# Minibinder substitutions against an Actinomycetes protein

The target was an unannotated protein from an Actinomycetes bacterium, possibly just one domain of it.

Target sequence: MTEMSETEGSGETSGIDPIVLPGDSRLGATARLAISIHGVPAVRLGDTDVRFATRHAQLALYLLVIAGPEGIPADQLIATLWQGAVPKRAANSMRTMLWQIRRSLGQESWRLRRSRGMVLFDLDGVQLDFEPGSELRRDQILTGWAFRIPPAIQPLLIVAA

Starting binder sequence: MIKLFLVARKQKDGSYSAKLYIFIDDETEVIKFKNLSEEEIEELKEFVIKFNKLAKKIEEAEQ

Backbone model:
Amino acid sequence: MTEMSETEGSGETSGIDPIVLPGDSRLGATARLAISIHGVPAVRLGDTDVRFATRHAQLALYLLVIAGPEGIPADQLIATLWQGAVPKRAANSMRTMLWQIRRSLGQESWRLRRSRGMVLFDLDGVQLDFEPGSELRRDQILTGWAFRIPPAIQPLLIVAA
Amino acid sequence: MIKLFLVARKQKDGSYSAKLYIFIDDETEVIKFKNLSEEEIEELKEFVIKFNKLAKKIEEAEQ
Repeated sequence: MTEMSETEGSGETSGIDPIVLPGDSRLGATARLAISIHGVPAVRLGDTDVRFATRHAQLALYLLVIAGPEGIPADQLIATLWQGAVPKRAANSMRTMLWQIRRSLGQESWRLRRSRGMVLFDLDGVQLDFEPGSELRRDQILTGWAFRIPPAIQPLLIVAA
Repeated sequence: MIKLFLVARKQKDGSYSAKLYIFIDDETEVIKFKNLSEEEIEELKEFVIKFNKLAKKIEEAEQ
């Protein structure tokens, strides 16, 4: 009989290296994070598709990536994802979603931050199929995803008349 | 709950730049360091690892 639990060290810090050395293959090189938003979007870590627990978590990441390093106000993100929700319930849902995103990102989890009412995703060293901050055609991105446009990213999206 | 991440890069002049990410529950703060020696970056690495280990022990003791 196995004495050790398969969930040994299942605490929040287990299995995640808190030391990140981008571009140094000798000291903890990890697969490069790649995020594409054109066409059918995807998140990859090396050759592996990153899986998300919920579609809300995945959509939130895409919106944060489009927003770039300035991020999205937390209240706008909540309003986008949980229209009409009771404020306390929405705040709990947001915390759960951020946890879900971080869990999916693993060693890249440090990129997702919440600070001073903003939710931010650090794009340093991420391989992207677009230039952060550029204008994007709504009909050419996130194919297969229905979403409302948070005000923070509205100026970046060109919607056909 | 408090957790630290250290993101560091070696610069062209051989020194290091680093960002210390401090996660406090839902919130994150970032402290930036420039022109660190290799010895200083190794000290920061050790501090981060030790801090996270202690924080985990304290959290587990409260269960």

All structures and binding changes described here were predicted by a computational model, and none was measured.

## The binder's strands and their neighbours

Trial 1 made F23H and I49G, and there was reason to expect weaker binding than with the starting design. Binder Phe23, in the second strand, had rested against target Trp110, while Ile49, in the helix, had met target Ile19. The variant could not be placed reliably on the target. Histidine is more polar than phenylalanine, and glycine both removes a side chain and loosens a helix, so either could have been responsible. The starting design remained the incumbent, the best so far.

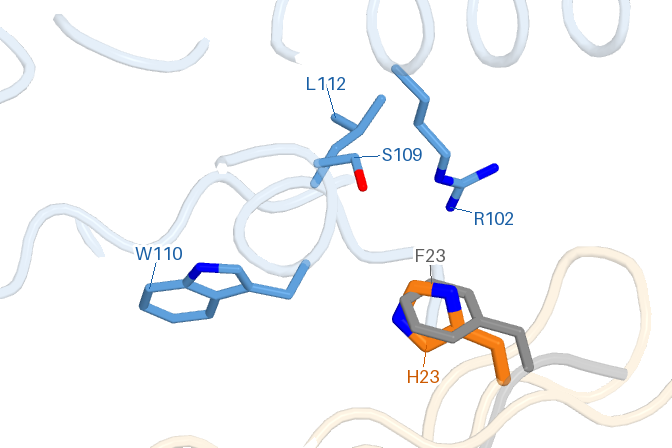
F23H near target Arg102, Ser109, Trp110 and Leu112, with the old side chain gray, the new one orange and target residues blue. Only one of the repeated predictions is pictured each time, with dashes for its possible hydrogen bonds; the text goes by what most predictions agree on, which may be fewer bonds.

What R9K and Y21W produced in trial 2 was much weaker predicted binding. Binder Arg9, in the first strand, had touched target Pro22 and formed a salt bridge with Asp124. Binder Tyr21, in the second, had lain against target Trp110 and Arg113 and hydrogen-bonded to Asp122. No dependable pose emerged. Lysine preserves the positive charge, so the bulkier tryptophan seemed the likelier problem, but the pair was dropped without separating them.

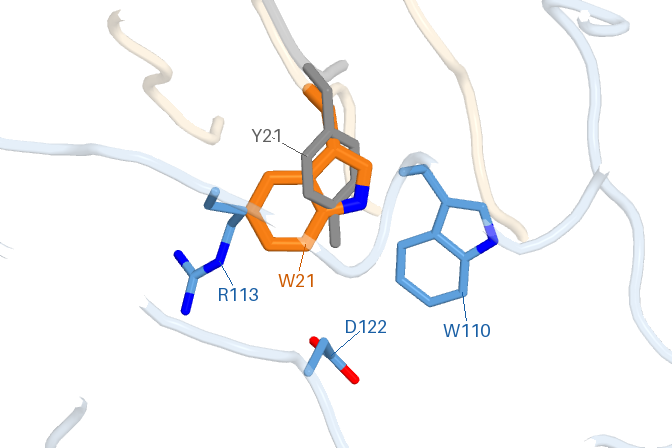
Y21W beside target Trp110, Arg113 and Asp122.

In trial 3, the binder with T28I and E29D was predicted to bind far less avidly than the incumbent. Binder Thr28, in the third strand, had paired its backbone with target Arg114, made a backbone hydrogen bond to Ser115 and leaned on Arg113. Its neighbour Glu29 had only grazed Ser115. The variant's placement was uncertain. A larger, nonpolar isoleucine might have crowded this strand pairing, and aspartate is a poor strand former. Neither was kept.

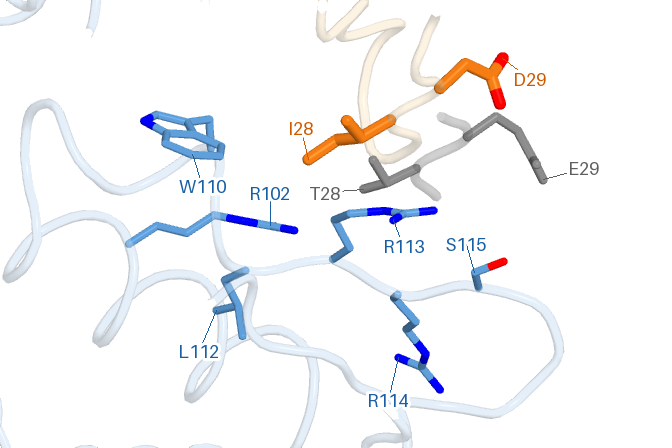
T28I and E29D near target Arg113, Arg114 and Ser115.

Trial 4 looked at K3I, K32E and E62L, and the predicted call was essentially no effect on binding. Binder Lys3, in the first strand, had touched target Thr13, whereas isoleucine found no lasting partner. Positions 32 and 62 had none before or after. The binder shifted, its Asp26 gaining a salt bridge with target Arg114 and its Thr28 a hydrogen bond to that residue's backbone, while its Ile49 left target Ile19. Gains and losses may have cancelled, and the incumbent stayed.

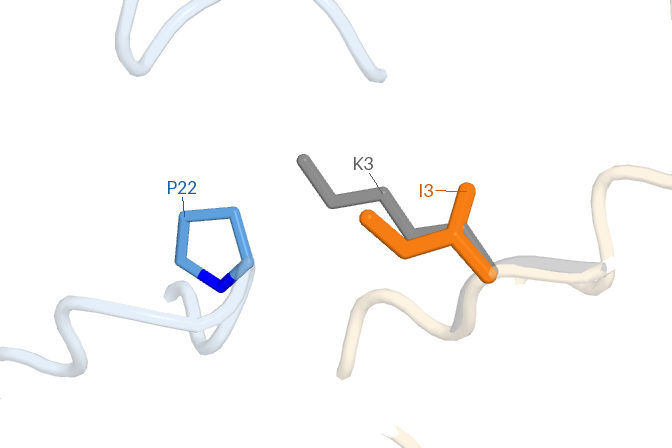
K3I with target Pro22, the old binder laid onto the new pose.

## The first and third strands

For F5W and T28S, in trial 5, there was reason to expect stronger binding. Binder Phe5, in the first strand, had sat against target Ile16, Pro18 and Trp110. Tryptophan kept these and extended to Val20 and Gln107, its broader ring apparently covering more of a largely nonpolar patch. Binder Ser28 retained threonine's contacts and added hydrogen bonds to target Arg113 and the Arg114 backbone, perhaps because losing a methyl group freed the hydroxyl to turn. Binder Phe23 also reached target Arg113. Either substitution could have supplied the gain, and both entered the new incumbent.

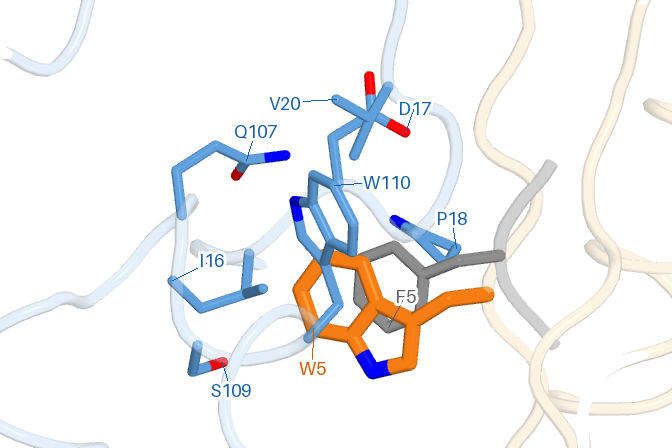
F5W among target Ile16, Pro18, Val20, Gln107 and Trp110.

What D26Q and S28R produced in trial 6 was a large fall in predicted binding. Binder Asp26, in a loop, had formed a salt bridge with target Arg95, and Ser28 had been hydrogen-bonded along the target strand from Arg113 to Ser115. The variant found no convincing pose. Removing an acid and adding a long cation plausibly suited this arginine-rich surface poorly, and both were discarded.

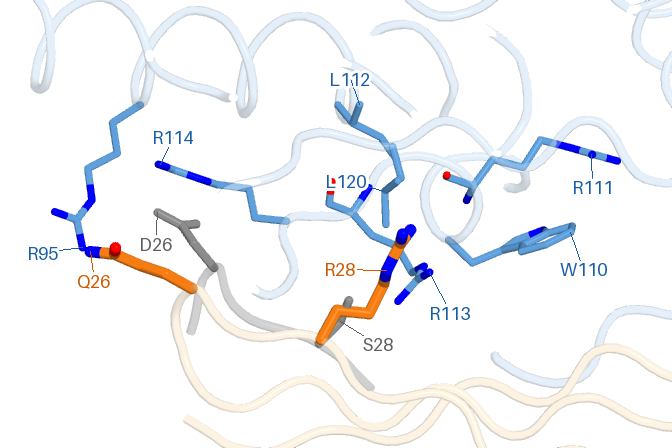
S28R and D26Q near target Arg95, Arg113 and Arg114, with the variant laid onto the earlier design's pose.

## Around target Arg113 and Asp124

The binder with R9K and Y21V, in trial 7, was predicted to bind more avidly than the incumbent. Binder Lys9 only brushed target Asp124, where arginine had made a salt bridge. Val21 stayed against target Arg113 but gave up tyrosine's contact with Trp110 and its hydrogen bond to Asp122, and binder Val48 lost target Pro18. These losses did not explain the gain, though valine's preference for strands might have helped. Both substitutions were carried forward. Since R9K had also featured in trial 2, the contrast suggested that position 21 suited valine better than tryptophan, although the incumbent had changed in between.

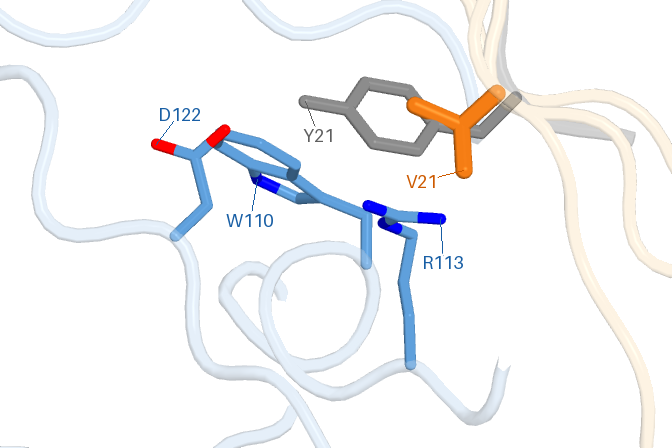
Y21V beside target Trp110, Arg113 and Asp122.

## Along target Pro18 to Pro22, and across the sheet

Trial 8 examined W5Y and L6W, for which the prediction was sharply reduced binding. Binder Trp5 had spanned target Ile16, Pro18, Val20 and Trp110, but tyrosine held only Trp110. Binder Leu6 had made backbone hydrogen bonds with target Pro18 and Val20 and nestled against Ile19, whereas tryptophan merely skimmed Val20. The binder moved, perhaps because a bulky ring at position 6 kept the backbones from pairing. The incumbent was retained.

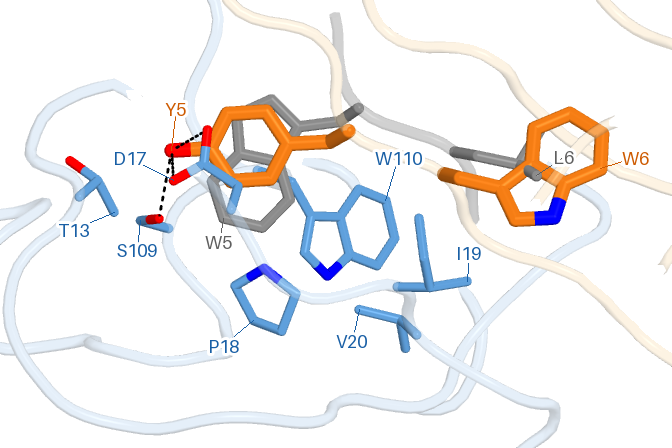
W5Y and L6W near target Pro18, Ile19, Val20 and Trp110.

With F23V and E29G in trial 9, there was reason to expect much weaker binding. Binder Phe23 had touched target Trp110 and Arg113, but valine reached neither consistently. Binder Glu29 had by now formed a salt bridge with target Arg116, and glycine left only a faint contact with Arg113. In the shifted pose, binder Val21 also lost Arg113, and Ser28 lost its hydrogen bonds to Arg113 and the Arg114 backbone. Trimming both side chains seemed to loosen this whole side of the interface, and the variant was set aside.

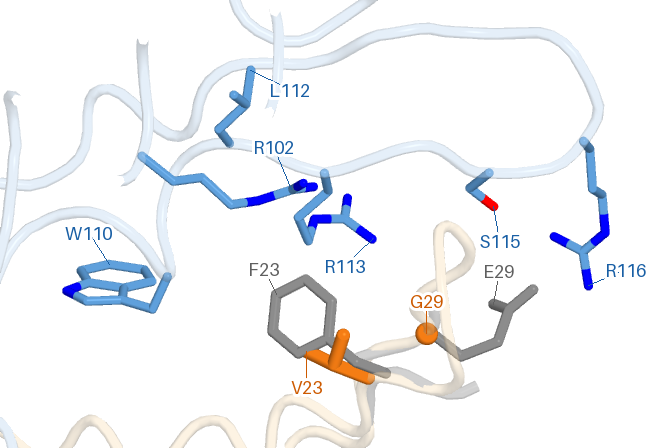
F23V and E29G near target Trp110, Arg113 and Arg116.

What A8V and K9M produced in trial 10 was weaker predicted binding. Binder Val8 preserved alanine's backbone pairing with target Val20. Met9 lightly touched target Pro22 and Asp124, lysine having only brushed the latter, and binder Val48 regained target Pro18. The contacts offered little explanation, although losing a positive charge near Asp124 could have mattered. Neither substitution was adopted.

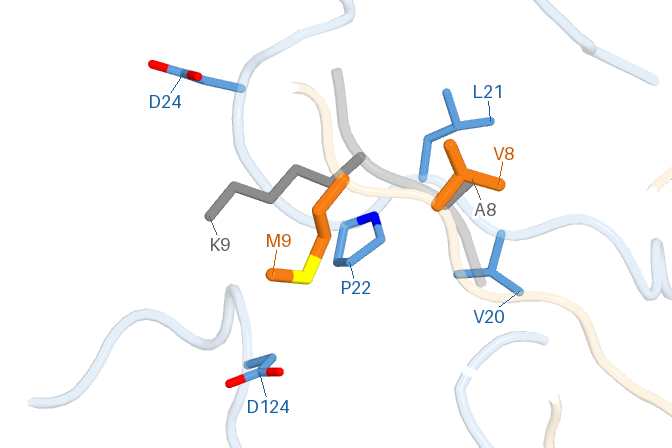
A8V and K9M near target Val20, Pro22 and Asp124.

In trial 11, the binder with L6Y and A8V was expected to bind far less avidly than the incumbent. Binder Leu6 and Ala8 had supplied the backbone hydrogen bonds to target Pro18 and Val20, and the variant had no trustworthy pose. Because Val8 had kept its pairing in trial 10, suspicion fell mainly on Tyr6. As in trial 8, an aromatic ring may have been too large beside target Ile19. The incumbent stood.

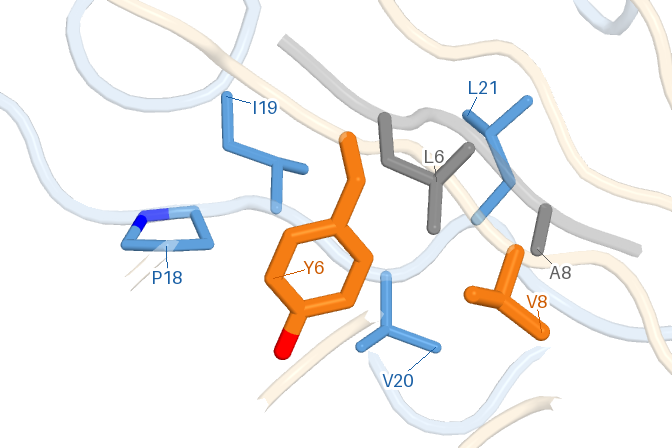
L6Y and A8V along target Pro18, Ile19, Val20 and Leu21.

## The binder's amino terminus and nearby positions

Trial 12 looked at M1G, K3L and D25G, and the predicted call was enhanced binding. None of these binder positions, at the chain's start, in the first strand and in a loop, touched the target persistently before or after, so direct contacts did not explain the result. Leucine might have steadied the strand, or glycine eased the turn at position 25. All three passed into the new incumbent, with no way to credit any one.

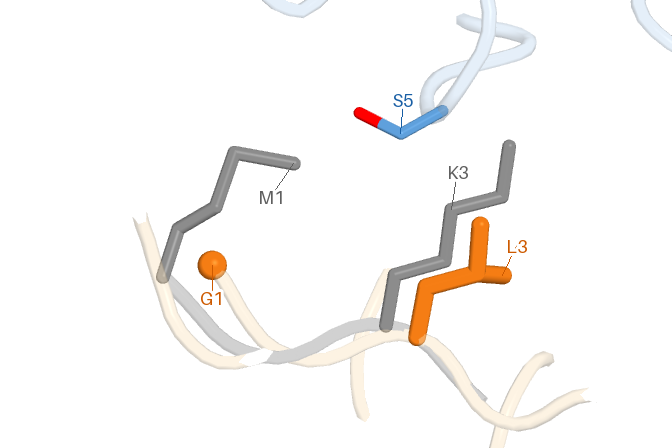
K3L and M1G with target Ser5.

For L3W and W5Y, in trial 13, there was reason to expect weaker binding. Unlike leucine, binder Trp3 reached target Gly11 and Glu12. Tyr5 kept target Pro18 and Trp110, touched Gly11, and hydrogen-bonded to Ser109 and the Gly11 backbone, but surrendered Ile16, Asp17, Val20 and Gln107. As the pose moved, binder Phe23 met target Gly11, and Val7 replaced binder Lys10 and Tyr16 against target Pro22. The new contacts apparently did not repay the loss of tryptophan's broad coverage at position 5, a loss also seen in trial 8. The pair was rejected.

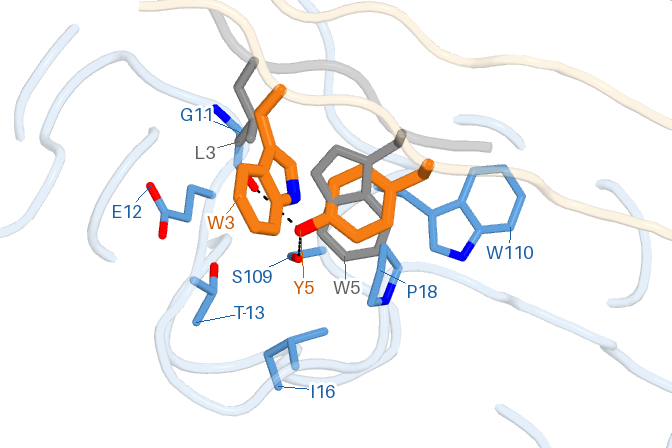
W5Y and L3W near target Gly11, Glu12, Pro18, Ser109 and Trp110.

## Target Trp110 to Arg116, and the binder's helix

What F23W and E29K produced in trial 14 was far weaker predicted binding. Binder Phe23 had lain against target Trp110 and Arg113, and Glu29 had combined a hydrogen bond to Ser115 with its salt bridge to Arg116. The model could not settle on a placement. Lysine would put like charges together at Arg116, and tryptophan might have overfilled the phenylalanine site. Neither went forward.

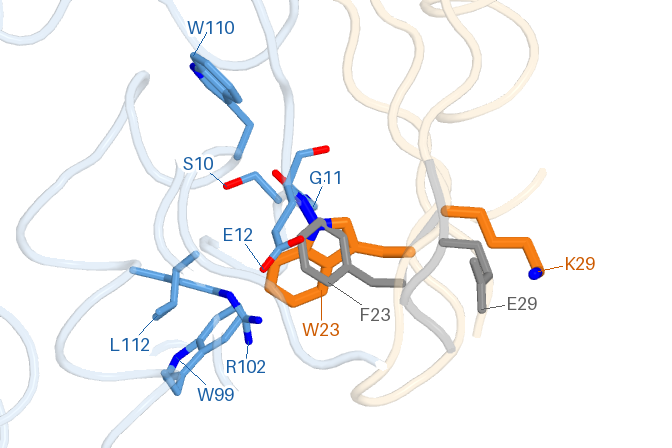
F23W and E29K with target Arg102, Trp110 and Leu112.

The binder with A8P, E29F and K56I, in trial 15, was predicted to bind much less avidly than the incumbent. Binder Pro8, lacking an amide hydrogen, lost the backbone pairing with target Val20 and only grazed Pro22. Phe29 exchanged the bonds to target Ser115 and Arg116 for a glancing contact with Arg113. In the helix, Lys56 had touched target Thr7 and Glu8 and hydrogen-bonded to the Thr7 backbone, whereas isoleucine just skimmed Ile16 and Asp17. The binder shifted, its Lys9 losing a salt bridge to target Asp124 and its Lys10 and Tyr16 leaving Pro22. Each substitution removed polar bonding that could have mattered, and none was kept.

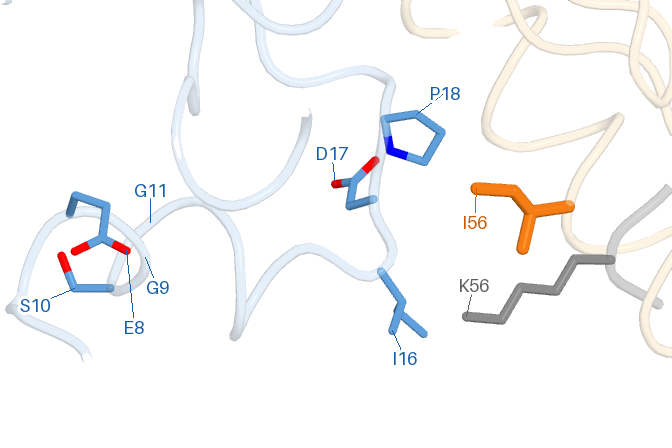
K56I near target Glu8, Ile16 and Asp17.

Trial 16 examined F23Y and E29T, and the prediction was greatly reduced binding. Binder Tyr23 stayed against target Arg113 and hydrogen-bonded to the backbones of Trp110 and Leu112, but lost phenylalanine's nonpolar contact with Trp110. Thr29 gave up target Ser115 and Arg116 and only brushed Arg113. The added hydrogen bonds seemed poor compensation for these losses, and the incumbent was unchanged.

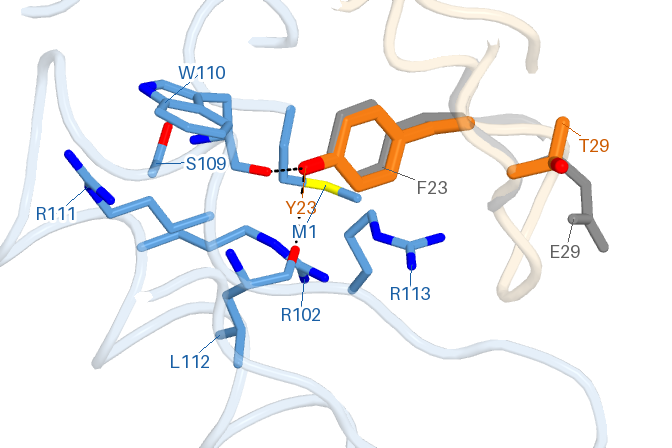
F23Y and E29T near target Trp110, Leu112 and Arg113.

With Y16F and K45L in trial 17, there was reason to expect weaker binding. Binder Phe16, in the second strand, met target Pro22 as tyrosine had, and Leu45, in the helix, met Ile19 as lysine had. The unchanged contacts left the decline unexplained. Both substitutions removed a polar group with no new partner to show for it, and they were dropped.

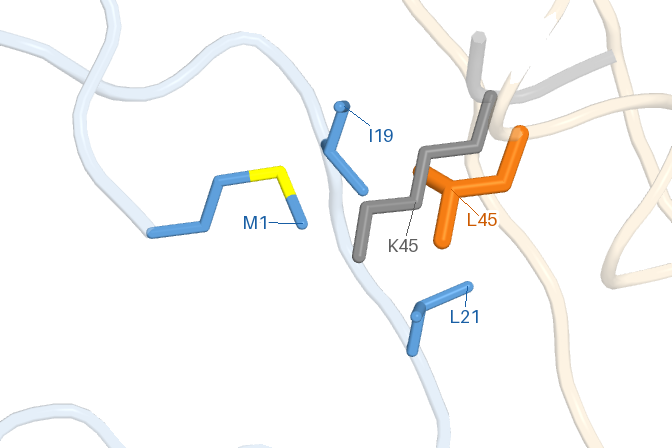
K45L near target Met1, Ile19 and Leu21.

## The resulting interface

The best design overall came from trial 12 and carried M1G, K3L, F5W, R9K, Y21V, D25G and T28S. It was predicted to bind far better than the start, with a confidently modelled interface.

Final binder sequence: GILLWLVAKKQKDGSYSAKLVIFIGDESEVIKFKNLSEEEIEELKEFVIKFNKLAKKIEEAEQ

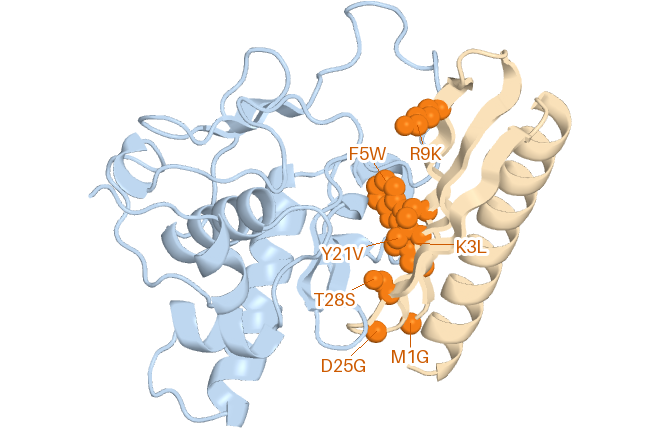
The whole final complex, with the target pale blue, the binder pale orange and side chains that differ from the start as orange spheres.

Because substitutions came in groups, the preferences at individual positions remained inferences. The predictions favored a binder that paired its backbone with two stretches of the target, through Leu6 and Ala8 to target Pro18 and Val20, and through Ser28 to target Arg114. On the nonpolar surface, they favored tryptophan at binder position 5, spanning target Ile16, Pro18, Val20 and Trp110, with Val7 alongside. Compact Val21 and aromatic Phe23 suited target Arg113, the latter also meeting Trp110. Binder Lys45, Val48 and Ile49 covered target Ile19, while Lys10 and Tyr16 covered Pro22.

Around these, the predictions favored complementary polar groups: acids at binder positions 26 and 29 for target Arg95 and Arg116, a small hydroxyl side chain at 28, lysines at 9 and 19 near target Asp124 and Asp122, and Lys56 beside target Thr7 and Glu8. They disfavored variants with aromatic rings at 6, tyrosine in place of Trp5, proline at 8, tryptophan at 21 or larger side chains at 28, along with every variant tried that replaced Phe23 or Glu29.